Interviewer: How does an antibody grip a surface where greasy side chains lie among flexible lysines and arginines?

Designer: It has to cover the hydrophobic parts while leaving each charge either water or a partner. That is the problem on this target, a DUF2250 domain-containing protein from Nanoarchaeota. All structures and outcomes here are computed, and none has been measured.

Interviewer: The target sequence is: MKDEEIKLLAKLLSTDPDYLKIMEHLKIANVDYIKNINKYTKIDIDKIQKIILELLDLKIVEEVHLKTVKRTTARLKKQFQVRMHHTYYRLTNLGKLVYRYLRDSK

The starting antibody Fv is: VH: QITLKESGPTLVKPTQTLTLTCTVSGFSLTSSGVNWIRQPPGKALEWLGVIWSNGYTAYNAAFMSRLTITKDNSKNQVVLTMNNMDPVDTATYYCARNLDDSEFLFFDYWGQGTLVTVSS VL: DIQMTQSPSSLSASVGDRVTITCKASQDIAQILAWYQQKPGKAPKLLIYDARTRHTGVPDRFSGSGYGTDFTFTISSLQPEDIATYFCQQGMDYPATFGQGTKLEIK

This is the structural model for those sequences.
């Protein structure tokens, strides 16, 4: 059941490489907000907003309460600073499984 | 042949800092992550943290305030530093290679382990 | 943290017996589960990862199954060299967490 869901979601998301780019960034950063995703991926903000909404609907991405999030990347490893006026997103466990499938299918 | 070997002191006094070095061979630290895991005598294994190929680190929250993992890719060394040691930290300490470069944690090759005793 | 609960904590079986060990995760970990063998005084050895995939060099008598929260490890025909402690481990979320182990003895 869940293997079929992962494969189906991966097929849906393989139609545009920007899905994988955004998911890969979120995996590396652990948590991020849209303006910072734009900075690192160079994808247009309007497109990132659309993709994030789609990923939220698919339960591949979730909104995050910052008190429960730990920074997990050395490239972005510095003292965590909450940007109070930004909404933060991260990959769900489903999102991580879909990301692994997409990465390994290439 | 993939090998990992832990080295460092076997006796540490309470409050002191433990430094352990994992020396690896048969693979590159630029392509594989390395984990630190410990096993108190007669108890379950406890994961401490990982350093990934790109230098990204993650730590067990229970140890995060006193734990640092670093590496030197050219020396094939991964270093664990753990501050403020307590007798409860007495354990065999292992370093282990992550099976692949995903953030999913599977430990395919382990060092032999080194027993660290924390005692006055 | 994801709790891993193994059953039984110990068992005794005869050579040739089918042995089954179970592991339950406190939340859904999909197939991100490994099984290890540890002999006294030695480092753990990876047997099974991704719930069902045998690691290189592991005999076919060792197998795993499960998805989500309930996982099973089986030795189809117990051999004398299989005396060890066996434990599961989830790798889905930080921190990785381990079962308390199952001591396997040969009668």
């Amino acid at each position: 059941m869940k293997d079929e869901e992962i494969k189906l979601l991966a097929k849906l998301l393989s139609t545009d490489p920007d899905y994988l780019k955004i998911m890969e960034h979120l995996k590396i950063a652990n948590v991020d907000y849209i303006k910072n995703i734009n900075k690192y991926t160079k994808i247009d903000i309007d497109k990132i907003q659309k993709i994030i909404l789609e990923l939220l609907d698919l339960k591949i991405v979730e909104e995050v309460h910052l008190k429960t999030v730990k920074r997990t990347t050395a490239r972005l490893k510095k003292q965590f600073q909450v940007r109070m006026h930004h909404t933060y997103y991260r990959l769900t466990n489903l999102g991580k499984l879909v990301y692994r499938y997409l990465r390994d299918s290439k | 042949q993939i090998t990992l070997k832990e080295s460092g002191p076997t006796l540490v006094k309470p409050t002191q800092t433990l430094t352990l070095t994992c020396t690896v061979s048969g693979f590159s630290l630029t392509s594989s992550g390395v984990n630190w895991i410990r096993q108190p005598p007669g108890k379950a294994l406890e994961w401490l943290g990982v350093i990934w190929s790109n230098g990204y680190t993650a730590y067990n929250a229970a140890f995060m305030s006193r734990l640092t993992i670093t590496k030197d890719n050219s020396k094939n060394q991964v270093v664990l530093t753990m501050n403020n040691m307590d007798p409860v930290d007495t354990a065999t300490y292992y370093c282990a290679r992550n099976l692949d470069d995903s953030e999913f944690l599977f430990f395919d090759y382990w060092g032999q382990g080194t027993l660290v005793t924390v005692s006055s | 943290d994801i709790q891993m609960t193994q059953s039984p904590s110990s068992l005794s079986a005869s050579v040739g017996d089918r042995v089954t060990i179970t592991c339950k995760a406190s939340q859904d970990i999909a197939q991100i589960l490994a099984w290890y063998q540890q002999k006294p005084g030695k480092a753990p050895k990876l047997l099974i990862y991704d719930a069902r995939t045998r690691h290189t060099g592991v005999p076919d008598r060792f197998s795993g199954s499960g998805y989500g929260t309930d996982f099973t490890f089986t030795i189809s025909s117990l051999q004398p060299e299989d005396i060890a402690t066996y434990f599961c481990q989830q790798g889905m979320d930080y921190p990785a967490t381990f079962g308390q182990g199952t001591k396997l003895e040969i009668k």

Designer: HC and LC mark its heavy and light chains, each numbered sequentially. Residues without a chain label belong to the target.

Interviewer: HC Tyr56, in CDR-H2, rests against target Ala74. Would HC Tyr56Ser help or hurt?

Designer: Neither, really, in the prediction, so the starting design remains the incumbent, our best so far. Serine makes no steady contact, but HC Ser102 and HC Glu103 gain polar contacts with Lys27, and LC Asp28 with Asn93, perhaps offsetting the lost ring.

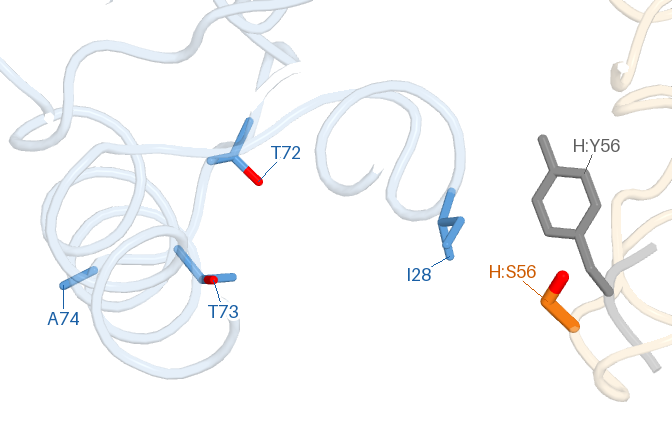
HC Tyr56Ser near Thr73 and Ala74, with the old side chain gray, the new one orange and target residues blue. These views use one predicted model apiece and draw its polar contacts as dashes; the description keeps to bonds found in a majority of the models.

Interviewer: LC Asp28, in CDR-L1, only grazes Asn93. With LC Asp28Pro, would the binder hold on more firmly?

Designer: No, it is predicted to hold far less firmly, and no reliable bound arrangement emerges. Proline removes the charge and restricts the backbone, either of which could unsettle this loop.

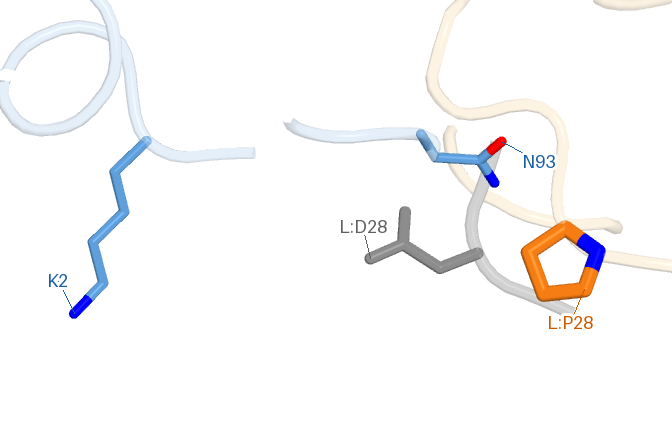
LC Asp28Pro beside target Lys2 and Asn93.

Interviewer: True or false: HC Tyr56Asp, replacing the ring on Ala74 with an acid, would outperform the incumbent.

Designer: False, it is expected to underperform. The model cannot place it confidently. Since serine is tolerated in this background, the added charge is a likelier cause than the smaller size.

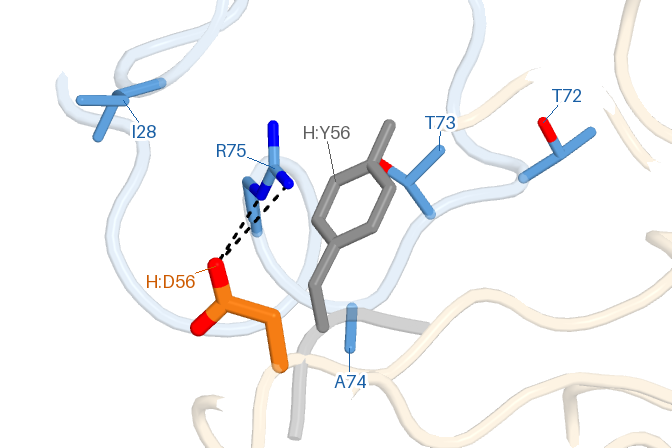
HC Tyr56Asp with target Thr73, Ala74 and Arg75.

Interviewer: HC Asn54, in CDR-H2, has no steady partner, while LC Met92, in CDR-L3, lies against Asn93 and Leu97. Describe the change in predicted affinity from HC Asn54Ser/LC Met92Leu.

Designer: Predicted affinity rises sharply, and this mutant becomes the incumbent. Serine hydrogen-bonds to Asn30, and leucine keeps methionine's partners. The binder shifts, bringing HC Tyr56 onto Asn30, and HC Tyr59 and HC Leu67 to Lys70, while LC Asp93 loses its salt bridge to Lys96. The new hydrogen bond and a less flexible hydrophobic side chain may both contribute, but their effects cannot be separated.

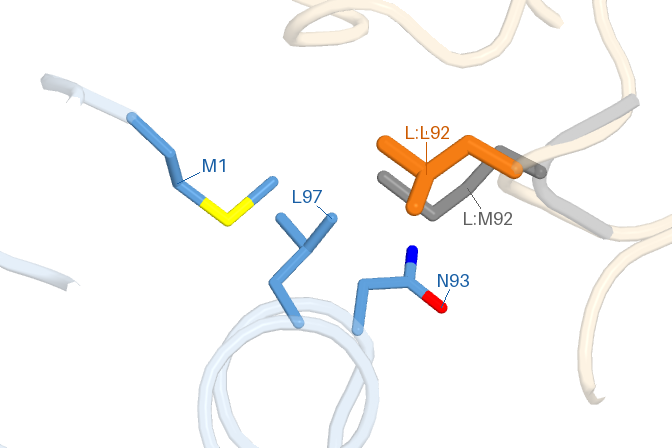
LC Met92Leu with target Met1, Asn93 and Leu97.

Interviewer: HC Tyr56 now sits against Asn30 and Val31. Should HC Tyr56Glu be considered a downgrade?

Designer: Yes, a large predicted downgrade, with no convincing docked position. As with aspartate, the likely cost is putting a water-loving carboxylate where a ring lay against uncharged residues.

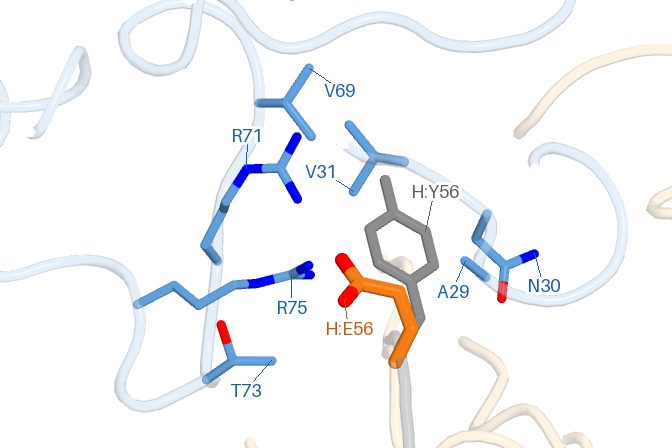
HC Tyr56Glu overlaid on the incumbent's pose, near target Asn30 and Val31.

Interviewer: HC Phe104, in CDR-H3, covers Lys96, Leu97 and Arg100. LC Asp28 now touches Met1 and hydrogen-bonds to its backbone. Would HC Phe104Leu/LC Asp28Asn help or hurt?

Designer: It is predicted to hurt badly. In a shifted pose, leucine misses Leu97 and asparagine hardly reaches Met1. A new salt bridge from HC Asp100 to Arg103 and a backbone hydrogen bond from LC Leu92 to Lys96 apparently fail to compensate. Either mutation could be responsible.

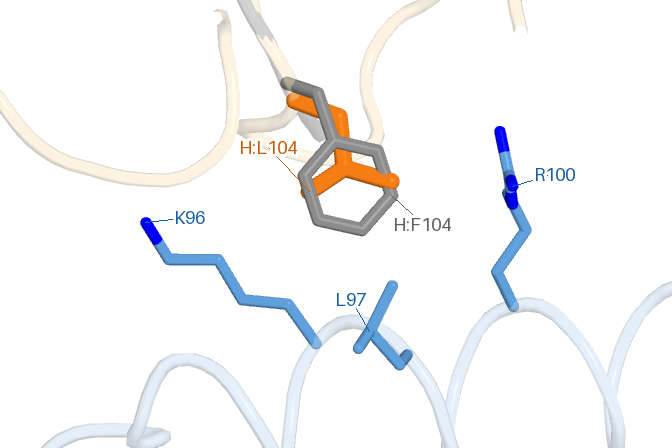
HC Phe104Leu with target Lys96, Leu97 and Arg100.

Interviewer: HC Tyr56Ser/HC Phe104Asp replaces both the ring on Asn30 and Val31 and the ring over Leu97. Would that hold more firmly?

Designer: No, far less firmly by prediction, and its placement is uncertain. Aspartate might seem suited to Lys96 and Arg100, but it cannot cover their hydrocarbon stems or Leu97 as phenylalanine can. Serine may also cost something now that the tyrosine has different partners.

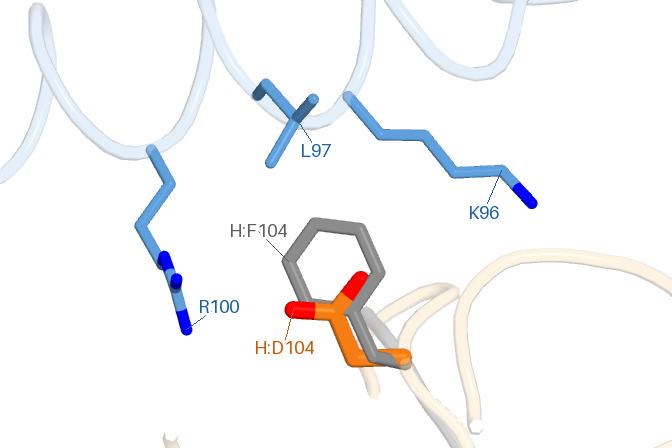
HC Phe104Asp overlaid on the incumbent's pose, by target Lys96, Leu97 and Arg100.

Interviewer: HC Phe104 and LC Leu92 both touch Leu97. True or false: HC Phe104Leu/LC Leu92Ile would outperform the incumbent.

Designer: False, it is modelled to underperform by a wide margin. The new leucine keeps all three of phenylalanine's partners, but isoleucine leaves Leu97, retaining Asn93 and making a backbone hydrogen bond to Lys96. The binder moves, its Lys70 contacts go, and LC Tyr67 takes over from LC Asp28 in packing against Met1. Shape probably matters here as well as hydrophobicity, though neither mutation is isolated.

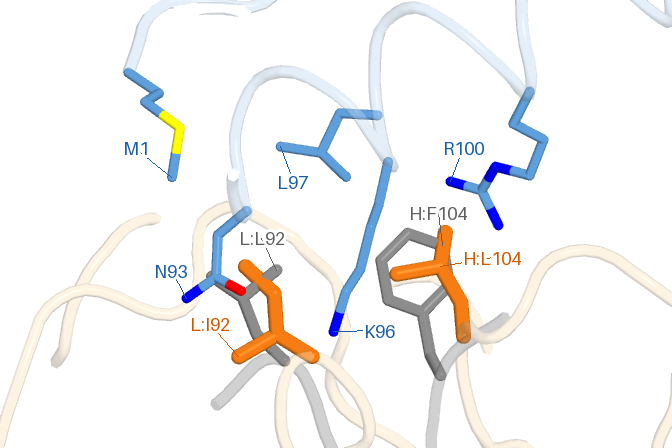
HC Phe104Leu/LC Leu92Ile with target Asn93, Lys96, Leu97 and Arg100.

Interviewer: LC Asp50, in CDR-L2, forms a salt bridge with Arg100, and HC Tyr56 lies on Asn30 and Val31. Is HC Tyr56Phe/LC Asp50Ile a downgrade?

Designer: Yes, a severe one in the prediction, which yields no trustworthy complex. Isoleucine cannot pair with the arginine's charge, a plausible cause, but the missing tyrosine hydroxyl could matter too.

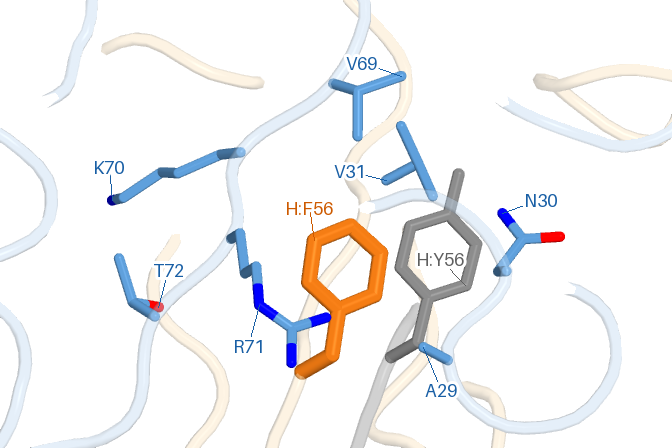
HC Tyr56Phe near target Ala29, Asn30 and Val31.

Interviewer: What happens to predicted affinity with HC Phe104Gln/LC Leu92His, which changes two side chains touching Leu97?

Designer: Predicted affinity falls steeply, and no binding mode is well defined. Both replacements are more polar, so together they probably make a poor cover for that leucine.

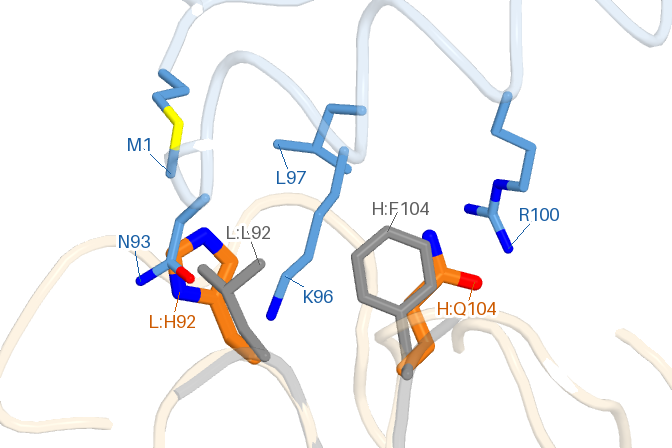
HC Phe104Gln/LC Leu92His overlaid on the incumbent's pose, around target Asn93, Leu97 and Arg100.

Interviewer: HC Asn98, in CDR-H3, makes no lasting contact with the target. Would HC Asn98Ile help or hurt?

Designer: It helps, according to the prediction, and is carried into the new incumbent. Isoleucine has no steady target partner either, so the contacts don't explain the gain. It might support the loop from within.

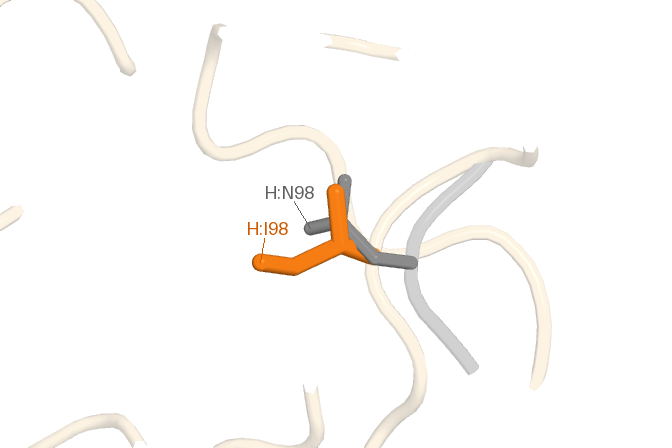
HC Asn98Ile, with no target residue close enough to draw.

Interviewer: HC Ala58, in CDR-H2, also lacks a regular partner. Would HC Ala58Asp give a firmer hold?

Designer: Yes, the predicted hold is firmer, and this mutant takes over as incumbent. Aspartate forms a salt bridge with Arg90, and LC Tyr94 gains a hydrogen bond to Lys96. This acid likely pays because it reaches an opposite charge without sacrificing existing packing.

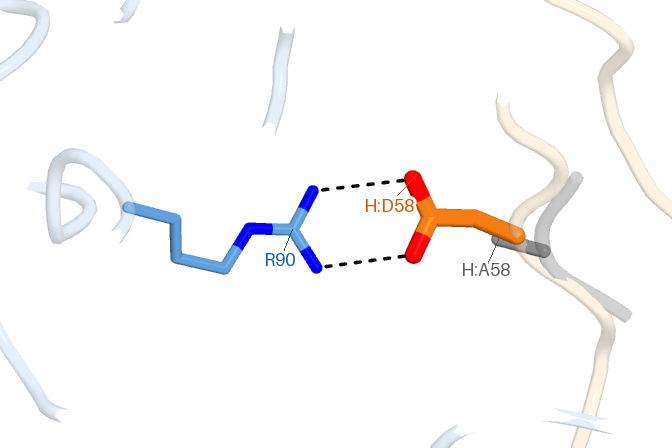
HC Ala58Asp beside target Arg90.

Interviewer: LC Ile32, in CDR-L1, leans on Leu97. True or false: LC Ile32Trp would outperform the incumbent.

Designer: False, it is predicted to fall far short, with no dependable pose. Tryptophan is probably too bulky for the space beside Leu97.

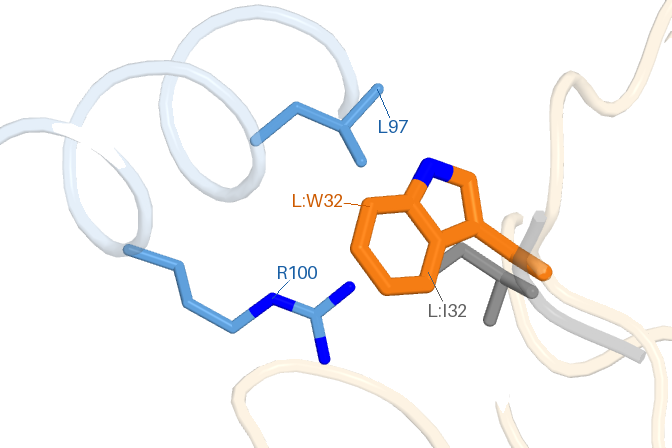
LC Ile32Trp overlaid on the incumbent's pose, near target Leu97 and Arg100.

Interviewer: LC Asp28 holds the Met1 backbone, and LC Asp50 pairs with Arg100. How does predicted affinity respond to LC Asp28Ile/LC Asp50Glu?

Designer: Predicted affinity drops a long way, and the bound geometry is unclear. Isoleucine's side chain cannot hydrogen-bond, while glutamate keeps the charge but may carry it too far out. Either or both could account for the loss.

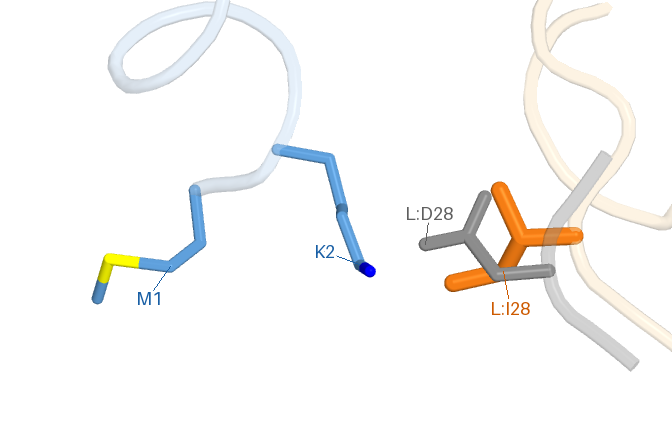
LC Asp28Ile with target Met1 and Lys2.

Interviewer: In CDR-H2, HC Tyr56 covers Asn30 and Val31, while HC Tyr59 just brushes Lys70. Should we count HC Tyr56Asn/HC Tyr59Asp as a downgrade?

Designer: Yes, a major computed downgrade. Asparagine hydrogen-bonds to the Ala29 backbone, but aspartate finds no steady partner. The binder repositions, losing the hydrogen bonds from HC Ser54 to Asn30 and from LC Tyr94 to Lys96. One new polar contact seems a poor trade for those and the aromatic packing.

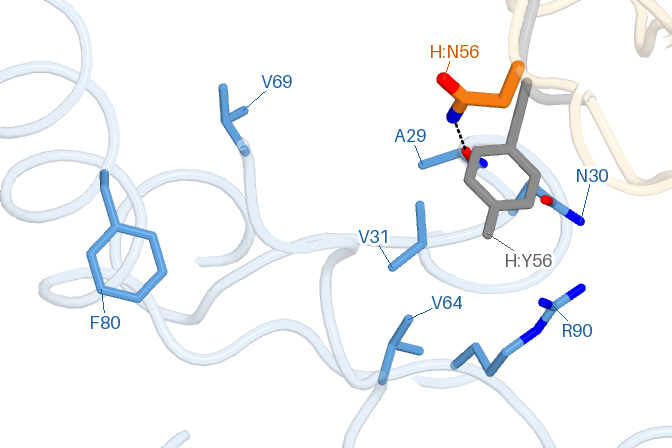
HC Tyr56Asn near target Ala29, Asn30 and Val31.

Interviewer: LC Ala30, in CDR-L1, nestles against Leu97. Would LC Ala30Val help or hurt?

Designer: It is expected to hurt greatly. Valine still touches Leu97, but the pose changes. Those same two hydrogen bonds disappear, along with the packing of HC Glu103 against Arg100. The extra methyl groups may push the binder out of register.

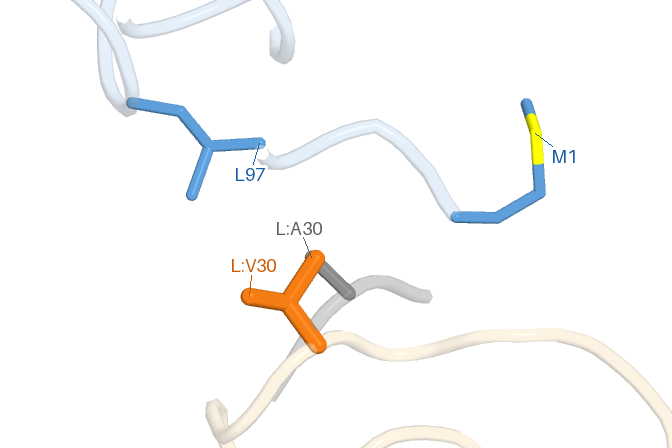
LC Ala30Val with target Met1 and Leu97.

Interviewer: Which design comes out best overall?

Designer: The one carrying HC Asn54Ser/HC Ala58Asp/HC Asn98Ile/LC Met92Leu. It is predicted to bind far better than the start, with a confidently modelled interface.

Its sequence is: VH: QITLKESGPTLVKPTQTLTLTCTVSGFSLTSSGVNWIRQPPGKALEWLGVIWSSGYTDYNAAFMSRLTITKDNSKNQVVLTMNNMDPVDTATYYCARILDDSEFLFFDYWGQGTLVTVSS VL: DIQMTQSPSSLSASVGDRVTITCKASQDIAQILAWYQQKPGKAPKLLIYDARTRHTGVPDRFSGSGYGTDFTFTISSLQPEDIATYFCQQGLDYPATFGQGTKLEIK

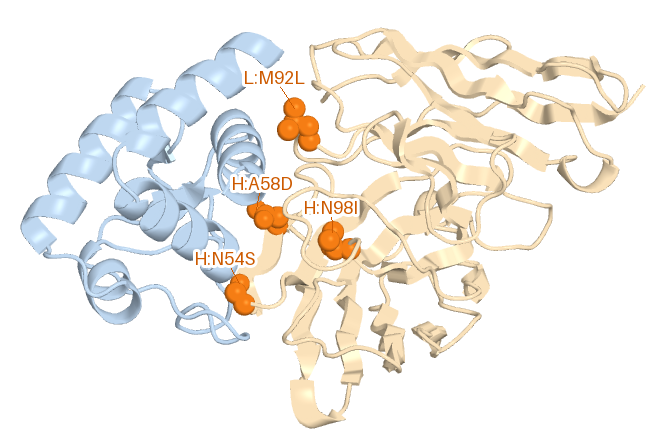
The final complex, with the target pale blue, the binder pale orange and side chains that differ from the start as orange spheres.

Interviewer: So what does this target want from a binder?

Designer: The predictions favor a closely fitted hydrophobic cover over Leu97, made of aromatic HC Phe104, aliphatic LC Leu92 and LC Ile32, and small LC Ala30. The case for the phenylalanine rests on its contacts and on double mutants only.

Around that core, they favor acids with definite partners: HC Asp58 with Arg90, LC Asp50 with Arg100, HC Asp101 with Lys27, HC Glu103 with Arg103, and LC Asp28 with the Met1 backbone. A second patch at Asn30 takes the rings of HC Trp52 and HC Tyr56 and a hydrogen bond from little HC Ser54. Away from direct contact, isoleucine is preferred to asparagine at HC position 98.

They argue against extra bulk at LC positions 30 and 32, proline at LC position 28, polar replacements around Leu97, and acids at HC position 56. Even on this positively charged surface, added negative charge appears useful only where it meets a partner and leaves the packing intact.